The target is a DUF1667 domain-containing protein from Archaea.

Target sequence: MKKSYFVTCTLCPMGCRIEVVVEDGKILEIKGNECKKGEKYAIDEFSNPCRILTTTVRIQGGLLPKLPVRSTEPIPKKLIPSGVKEVKKAKVKAPVNYGDVILRNIFNLGVDIVSSRDLEKENKEKKNG

Starting binder: QNYVEEYQLDDIAIHVVAHAKGRSLDVVMKEVIKEFKDLLDIVVSKKDRKKAKKLALKYLKEQ

The predicted pose of the binder on its target:
């Protein structure tokens, strides 16, 4: 039975909405791409999607109790749940700067997890402003 | 369909507060929810969105 999957190509400003027609786990047809890169994008997206991992980690002494973090590169989507669990084990101390490495080389992929925000130390002495 | 887990509501709330920078929380919430759907393949119901907003407001008060 044929099924259609739709992806939006993000490789260029065109933003092609690409249809991937699939039957019995096989790609039968790619429609809607304006270029060969869009076709490859759609095939890769369907077969082995990769995404930026994003989550939070505990931070001691910060203005917030947790720090937003993200991966430096997309990783296989199927690894993201395991990646989130691994990252959540980390604990850091404020302050941190945008881009500070929180966890290096996750899953031996050559991909780091970095802070996605500056986060300053909390100011306990002044609550009114 | 993977619906958001309780700990992910906290993650969403923290992302919202961290990235708001004076913008409307509702606007930033929509952006963060979309990002989590795209990145983690989770669905945030209207009920769970309200919970995440309440958490975000709590964190704003603690700043």
């Amino acid at each position: 039975m044929k099924k259609s999957y739709f992806v939006t190509c993000t490789l260029c400003p065109m933003g092609c909405r690409i249809e991937v027609v699939v039957e019995d786990g096989k790609i039968l047809e790619i429609k809607g791409n304006e270029c060969k890169k869009g076709e490859k994008y759609a095939i890769d997206e369907f077969s082995n999607p990769c995404r930026i991992l994003t989550t939070t980690v505990r931070i001691q002494g910060g203005l917030l109790p947790k720090l937003p973090v993200r991966s430096t590169e997309p990783i296989p989507k199927k690894l993201i749940p395991s990646g989130v669990k691994e990252v959540k084990k980390a604990k850091v101390k404020a302050p941190v700067n945008y881009g500070d490495v929180i966890l290096r080389n996750i899953f031996n992929l050559g991909v780091d997890i970095v802070s996605s925000r500056d986060l300053e130390k909390e100011n306990k002495e002044k609550k009114n402003g | 369909q993977n619906y958001v887990e309780e700990y992910q509501l906290d993650d969403i709330a923290i992302h919202v507060v961290a990235h708001a920078k004076g913008r409307s929380l509702d606007v930033v919430m929509k952006e963060v929810i979309k990002e989590f759907k795209d990145l983690l393949d989770i669905v945030v119901s209207k009920k769970d969105r309200k919970k995440a907003k309440k958490l975000a407001l709590k964190y704003l008060k603690e700043q």

All structures and changes in binding described here are predictions, not measurements.

Trial 1 mutates the binder's Phe36 to Arg in helix 2, where the phenyl ring rests against target Thr54. The variant scores far below the parent, the best design so far and here the starting binder. Its placement on the target is uncertain, but a flexible, charged side chain is probably a poor substitute for a ring covering the threonine.

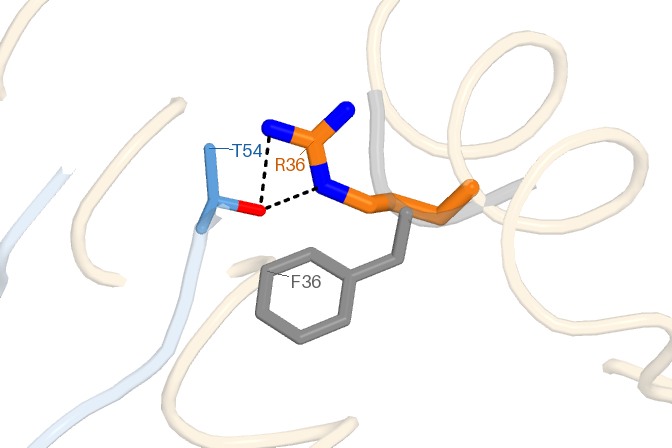
Phe36 to Arg beside target Thr54, with the old side chain in gray, the new one in orange and the target residue in blue. Only one of the repeated predictions is pictured each time, with dashes for its possible hydrogen bonds; the text counts only contacts that most of the models share.

Trial 2 changes Ile14 to Val in binder helix 1. The isoleucine sits among target Thr56, Pro65, Lys66 and Pro68. Valine comes out behind in the prediction, with no dependable model of the complex. It is still hydrophobic and branched but is one carbon smaller, so it may fill this patch less completely.

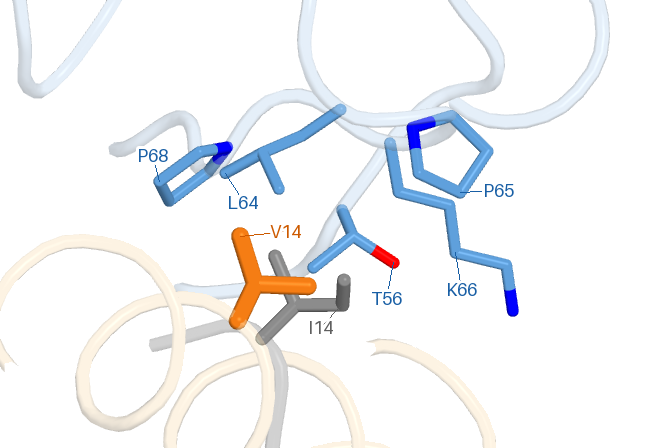
Ile14 to Val, with target Thr56, Pro65, Lys66 and Pro68.

In trial 3, Asp10 to Gln replaces a helix 1 residue that lies against target Lys66 and forms a salt bridge with it. This scores below the parent. The new contacts are uncertain, though lost charge pairing is a likely cause: glutamine can hydrogen bond but cannot offset the lysine's positive charge.

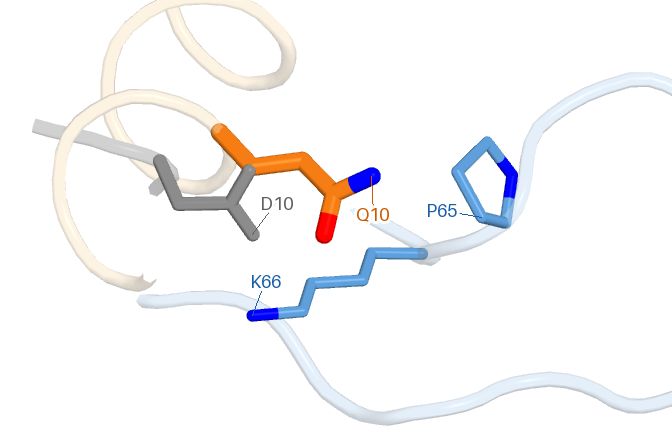
Asp10 to Gln, with target Pro65 and Lys66.

Trial 4 takes Tyr59 to Arg in binder helix 3, where the tyrosine leans on target Pro65. The prediction puts it far behind the parent and yields no reliable bound arrangement. Aromatic rings pack well against proline, and arginine may both lose that fit and bring unwelcome charge near target Lys66.

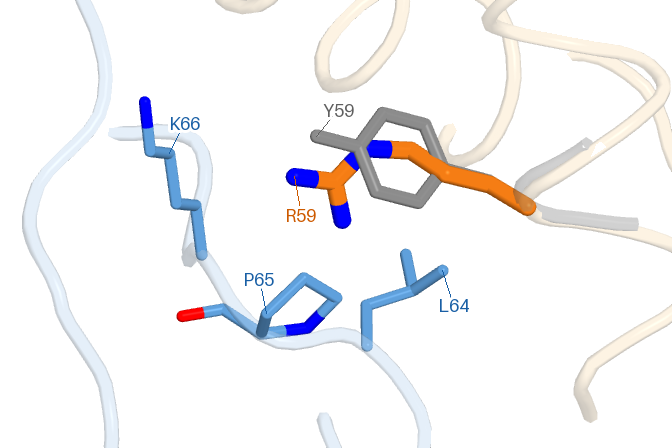
Tyr59 to Arg, overlaid on the parent's pose, with target Leu64, Pro65 and Lys66.

Trial 5 combines Ile14 to Tyr and Ala18 to Trp in helix 1. Ile14 occupies the patch around target Thr56 and Pro68, while Ala18 touches target Pro68 and Arg117. The pair scores below the parent and cannot be placed with confidence. Two bulky rings may crowd this face of the helix, but their effects cannot be separated.

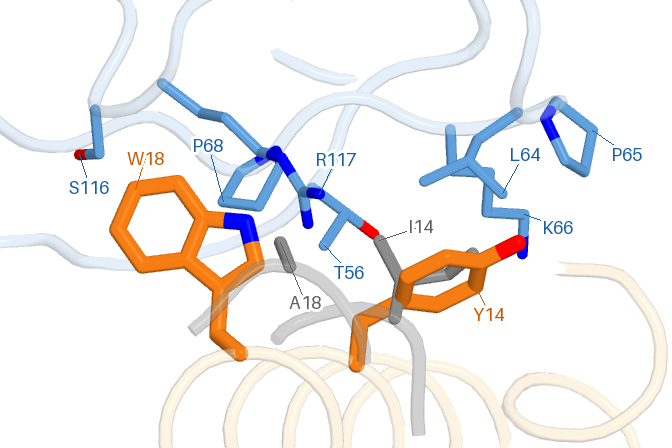
Ile14 to Tyr and Ala18 to Trp, with target Thr56, Pro65, Lys66, Pro68 and Arg117.

Trial 6 mutates Asp11 to Ser. This helix 1 aspartate hydrogen bonds to target Thr55 and Thr56 and forms a salt bridge with target Lys88. Serine comes out behind in the prediction. Its contacts are unresolved, but a shorter, neutral side chain probably cannot maintain that polar network.

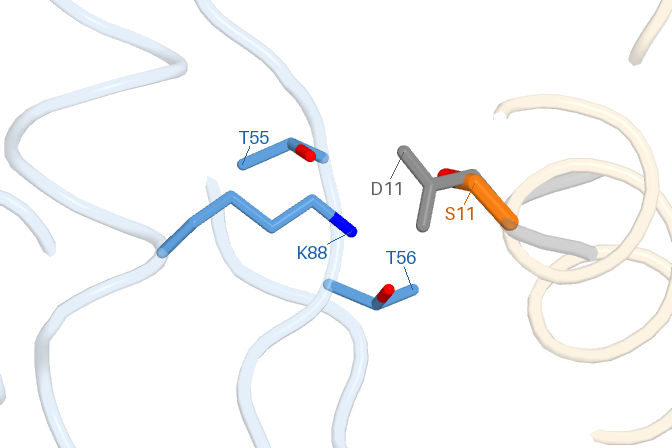
Asp11 to Ser, overlaid on the parent's pose, with target Thr55, Thr56 and Lys88.

Trial 7 pairs Leu39 to Gln in helix 2 with Glu62 to Met in helix 3. Leu39 touches target Arg51, Ile52 and Thr54, whereas Glu62 has no consistent partner. The variant scores far above the parent, and both mutations carry forward. Gln39 lies against target Ile52 and hydrogen bonds to its backbone, and Met62 meets target Pro65. Elsewhere, binder Ile14 leaves target Pro68, binder His15 trades its hydrogen bond to target Thr54 for packing, and binder Lys21 meets the like-charged target Arg117. The backbone bond, the added nonpolar contact or both could explain the gain.

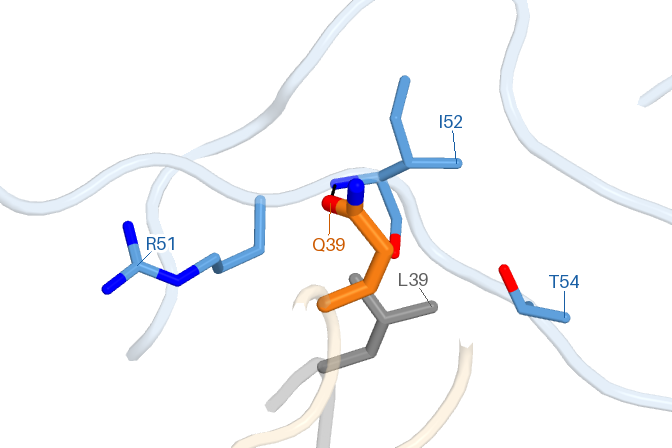
Leu39 to Gln, with target Arg51, Ile52 and Thr54.

Trial 8 changes Ile14 to Glu in the new parent, where the isoleucine contacts target Thr56, Pro65 and Lys66. It comes out far behind in the prediction, without a trustworthy bound structure. Burying a carboxylate here probably costs more than the nearby lysine can repay.

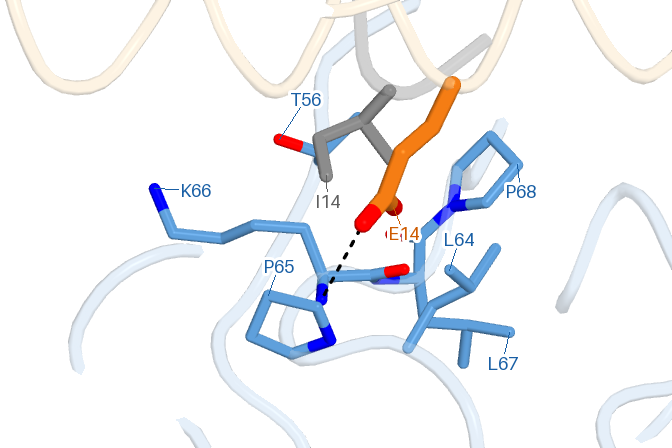
Ile14 to Glu, with target Thr56, Pro65, Lys66 and Pro68.

Trial 9 brings together Asp11 to Asn, His19 to Ser and Tyr59 to Met. On the target, the aspartate engages Thr55, Thr56 and Lys88, the helix 1 histidine touches Arg117, and the tyrosine covers Pro65. The combination scores far below the parent, and how it would dock is unclear. Losing a salt bridge and ring contacts together is a plausible cause, though no single mutation can be blamed.

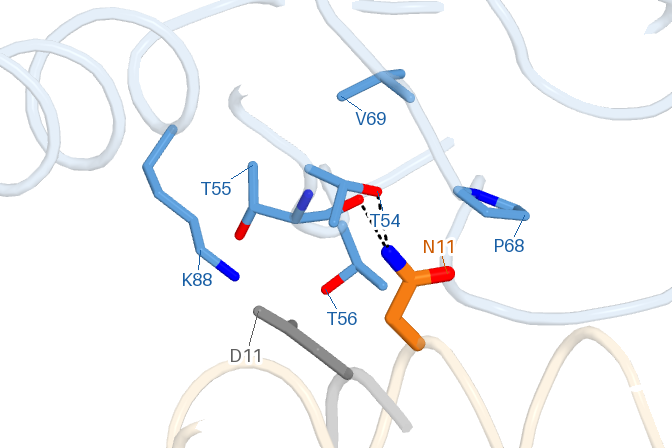
Asp11 to Asn, with target Thr55, Thr56 and Lys88.

Trial 10 makes Asp10 to Glu, His15 to Gln and Gln39 to Asp. Asp10 pairs with target Lys66, His15 in helix 1 lies across target Thr54, Thr55 and Pro68, and Gln39 bonds to the backbone of target Ile52. In the prediction, this falls far behind the parent. Glu10 keeps the salt bridge and Gln15 hydrogen bonds to the backbone of target Thr55, but Asp39 only grazes target Arg51, Lys77 and Ile80. Binder Asp11 and Ala18 also lose hydrogen bonds to target Thr55 and Arg117, respectively. The shorter reach at position 39 and the missing histidine ring may both contribute.

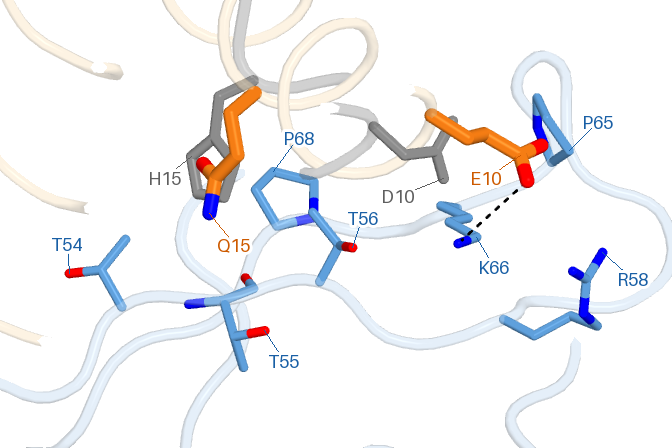
His15 to Gln and Asp10 to Glu, with target Thr54, Thr55, Thr56, Lys66 and Pro68.

Trial 11 puts Ile14 to Asp at the contact with target Thr56, Pro65 and Lys66. The mutation scores far below the parent and leaves the binding geometry undetermined. As with glutamate, the likely problem is a charge where nonpolar packing is needed.

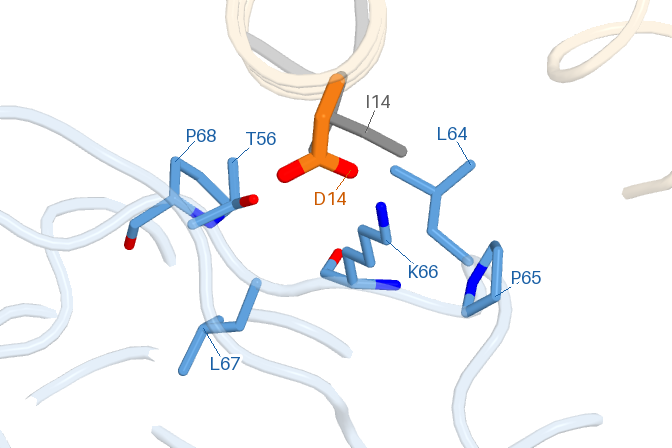
Ile14 to Asp, overlaid on the parent's pose, with target Thr56, Pro65, Lys66 and Pro68.

Trial 12 combines Tyr7 to Arg, His19 to Met and Gln39 to Val. Tyr7 in helix 1 touches target Val84 and Lys88, His19 meets target Arg117, and Gln39 bonds to target Ile52. The set comes out ahead in the prediction and becomes the parent. Val39 rests against target Arg51 and Ile80, while neither Arg7 nor Met19 holds a lasting contact. Binder Glu35 gains a hydrogen bond to target Thr54, binder Asp11 loses one to target Thr55, and packing shifts along helix 1. These mixed changes do not clearly explain the gain.

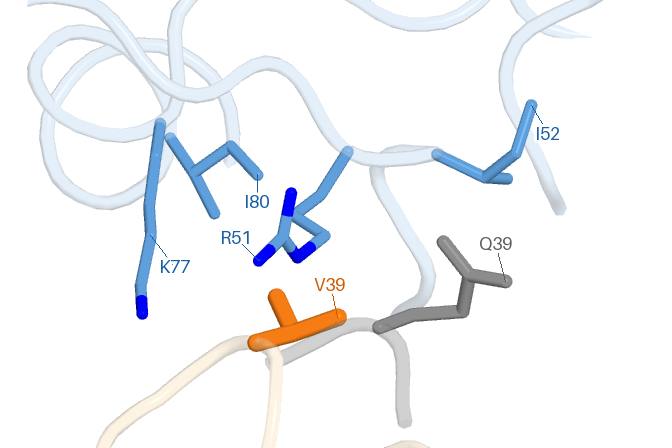
Gln39 to Val, with target Arg51, Ile52, Lys77 and Ile80.

Trial 13 returns Val39 to Gln, replacing the side chain that touches target Arg51 and Ile80. It scores above the parent and is kept. Glutamine retains those contacts and also reaches target Thr54, hydrogen bonding to its backbone, although binder Asp38 loses a salt bridge with target Arg51. Its length and amide tip seem to let it pack and bond at once. This suggests that the previous gain came from binder position 7, 19 or both, rather than from valine.

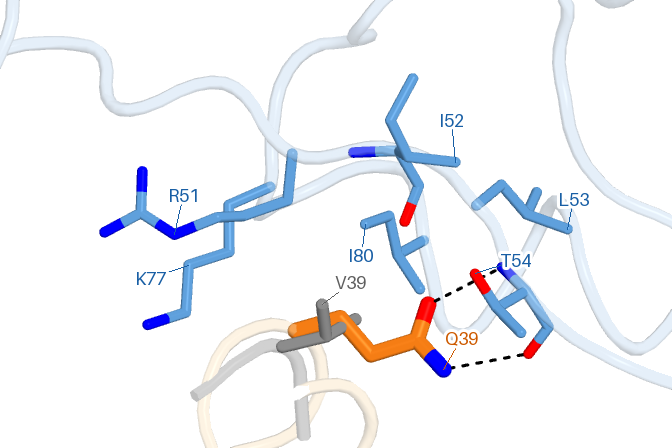
Val39 to Gln, with target Arg51, Ile52, Thr54 and Ile80.

Trial 14 joins Ile14 to Asn, Glu35 to Tyr and Met62 to Tyr. Ile14 contacts target Thr56, Lys66 and Pro68. Glu35 in helix 2 hydrogen bonds to target Thr54 and pairs with target Arg70, while Met62 now only brushes target Leu63, Leu64 and Pro65. The variant lands far behind in the prediction, with no well-defined complex. A polar residue at position 14 and the lost salt bridge are both suspects, but neither is isolated.

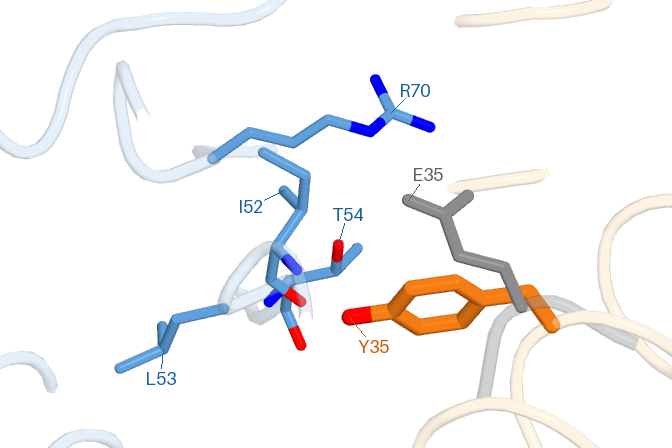
Glu35 to Tyr, overlaid on the parent's pose, with target Ile52, Leu53, Thr54 and Arg70.

Trial 15 changes Val32 to Ile at a helix 2 position with no regular target contact. It scores about level with the parent, which is retained. Isoleucine just skims target Arg70, probably too lightly to matter.

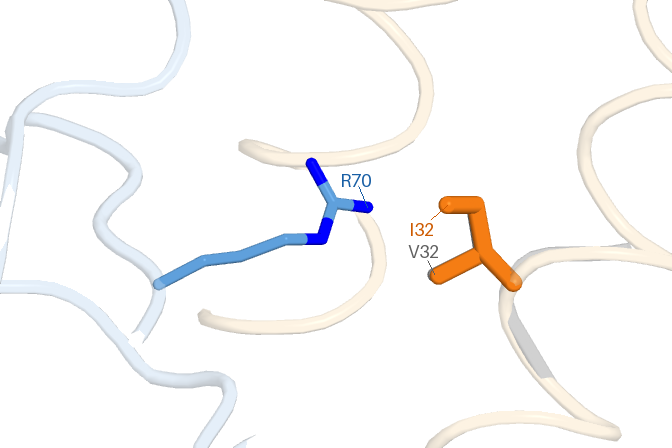
Val32 to Ile, with target Arg70.

Trial 16 mutates Met19 to Glu, where the methionine makes only glancing contact with target Arg70. The two designs come out roughly even in the prediction, so methionine stays. Glu19 forms a salt bridge with that arginine, but its benefit may be offset by the cost of shedding water from the charges.

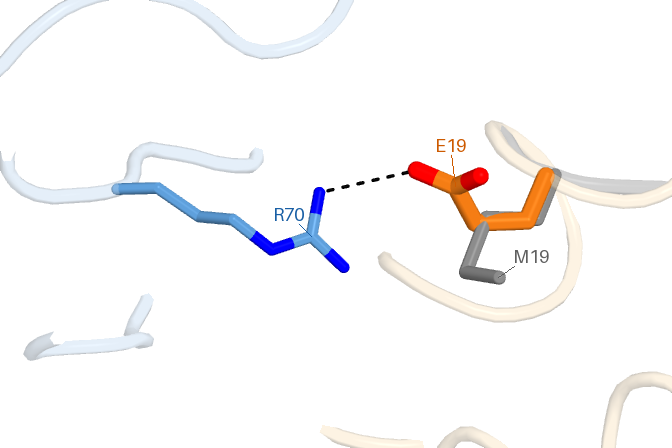
Met19 to Glu, with target Arg70.

The best design is that of trial 13, which scores far above the starting binder and has a confidently modelled interface. It carries Tyr7 to Arg, His19 to Met, Leu39 to Gln and Glu62 to Met.

Final binder: QNYVEERQLDDIAIHVVAMAKGRSLDVVMKEVIKEFKDQLDIVVSKKDRKKAKKLALKYLKMQ

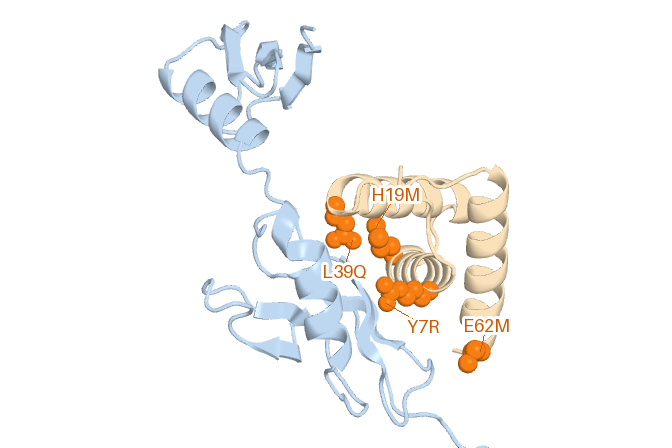
The final complex, with the target in pale blue, the binder in pale orange and side chains that differ from the start as orange spheres.

The predictions favor a binder with snug nonpolar contacts flanked by acidic residues. At binder position 14, isoleucine against target Thr56, Lys66 and Pro68 is preferred to every alternative tried. Aromatic rings suit binder positions 36 and 59, facing target Thr54 and Pro65. Aspartates at binder positions 10 and 11 pair with target Lys66 and Lys88, and glutamine at 39 reaches the target backbone. Binder His15, Ala18 and Glu35 also line the modelled interface, though they are changed only in combinations.

The predictions argue against shrinking or charging binder position 14, putting arginine in place of either aromatic ring, or neutralizing either aspartate. Adding bulk at 14 and 18 together is also disfavored, while extra contacts with target Arg70 from binder positions 19 or 32 bring no clear predicted benefit.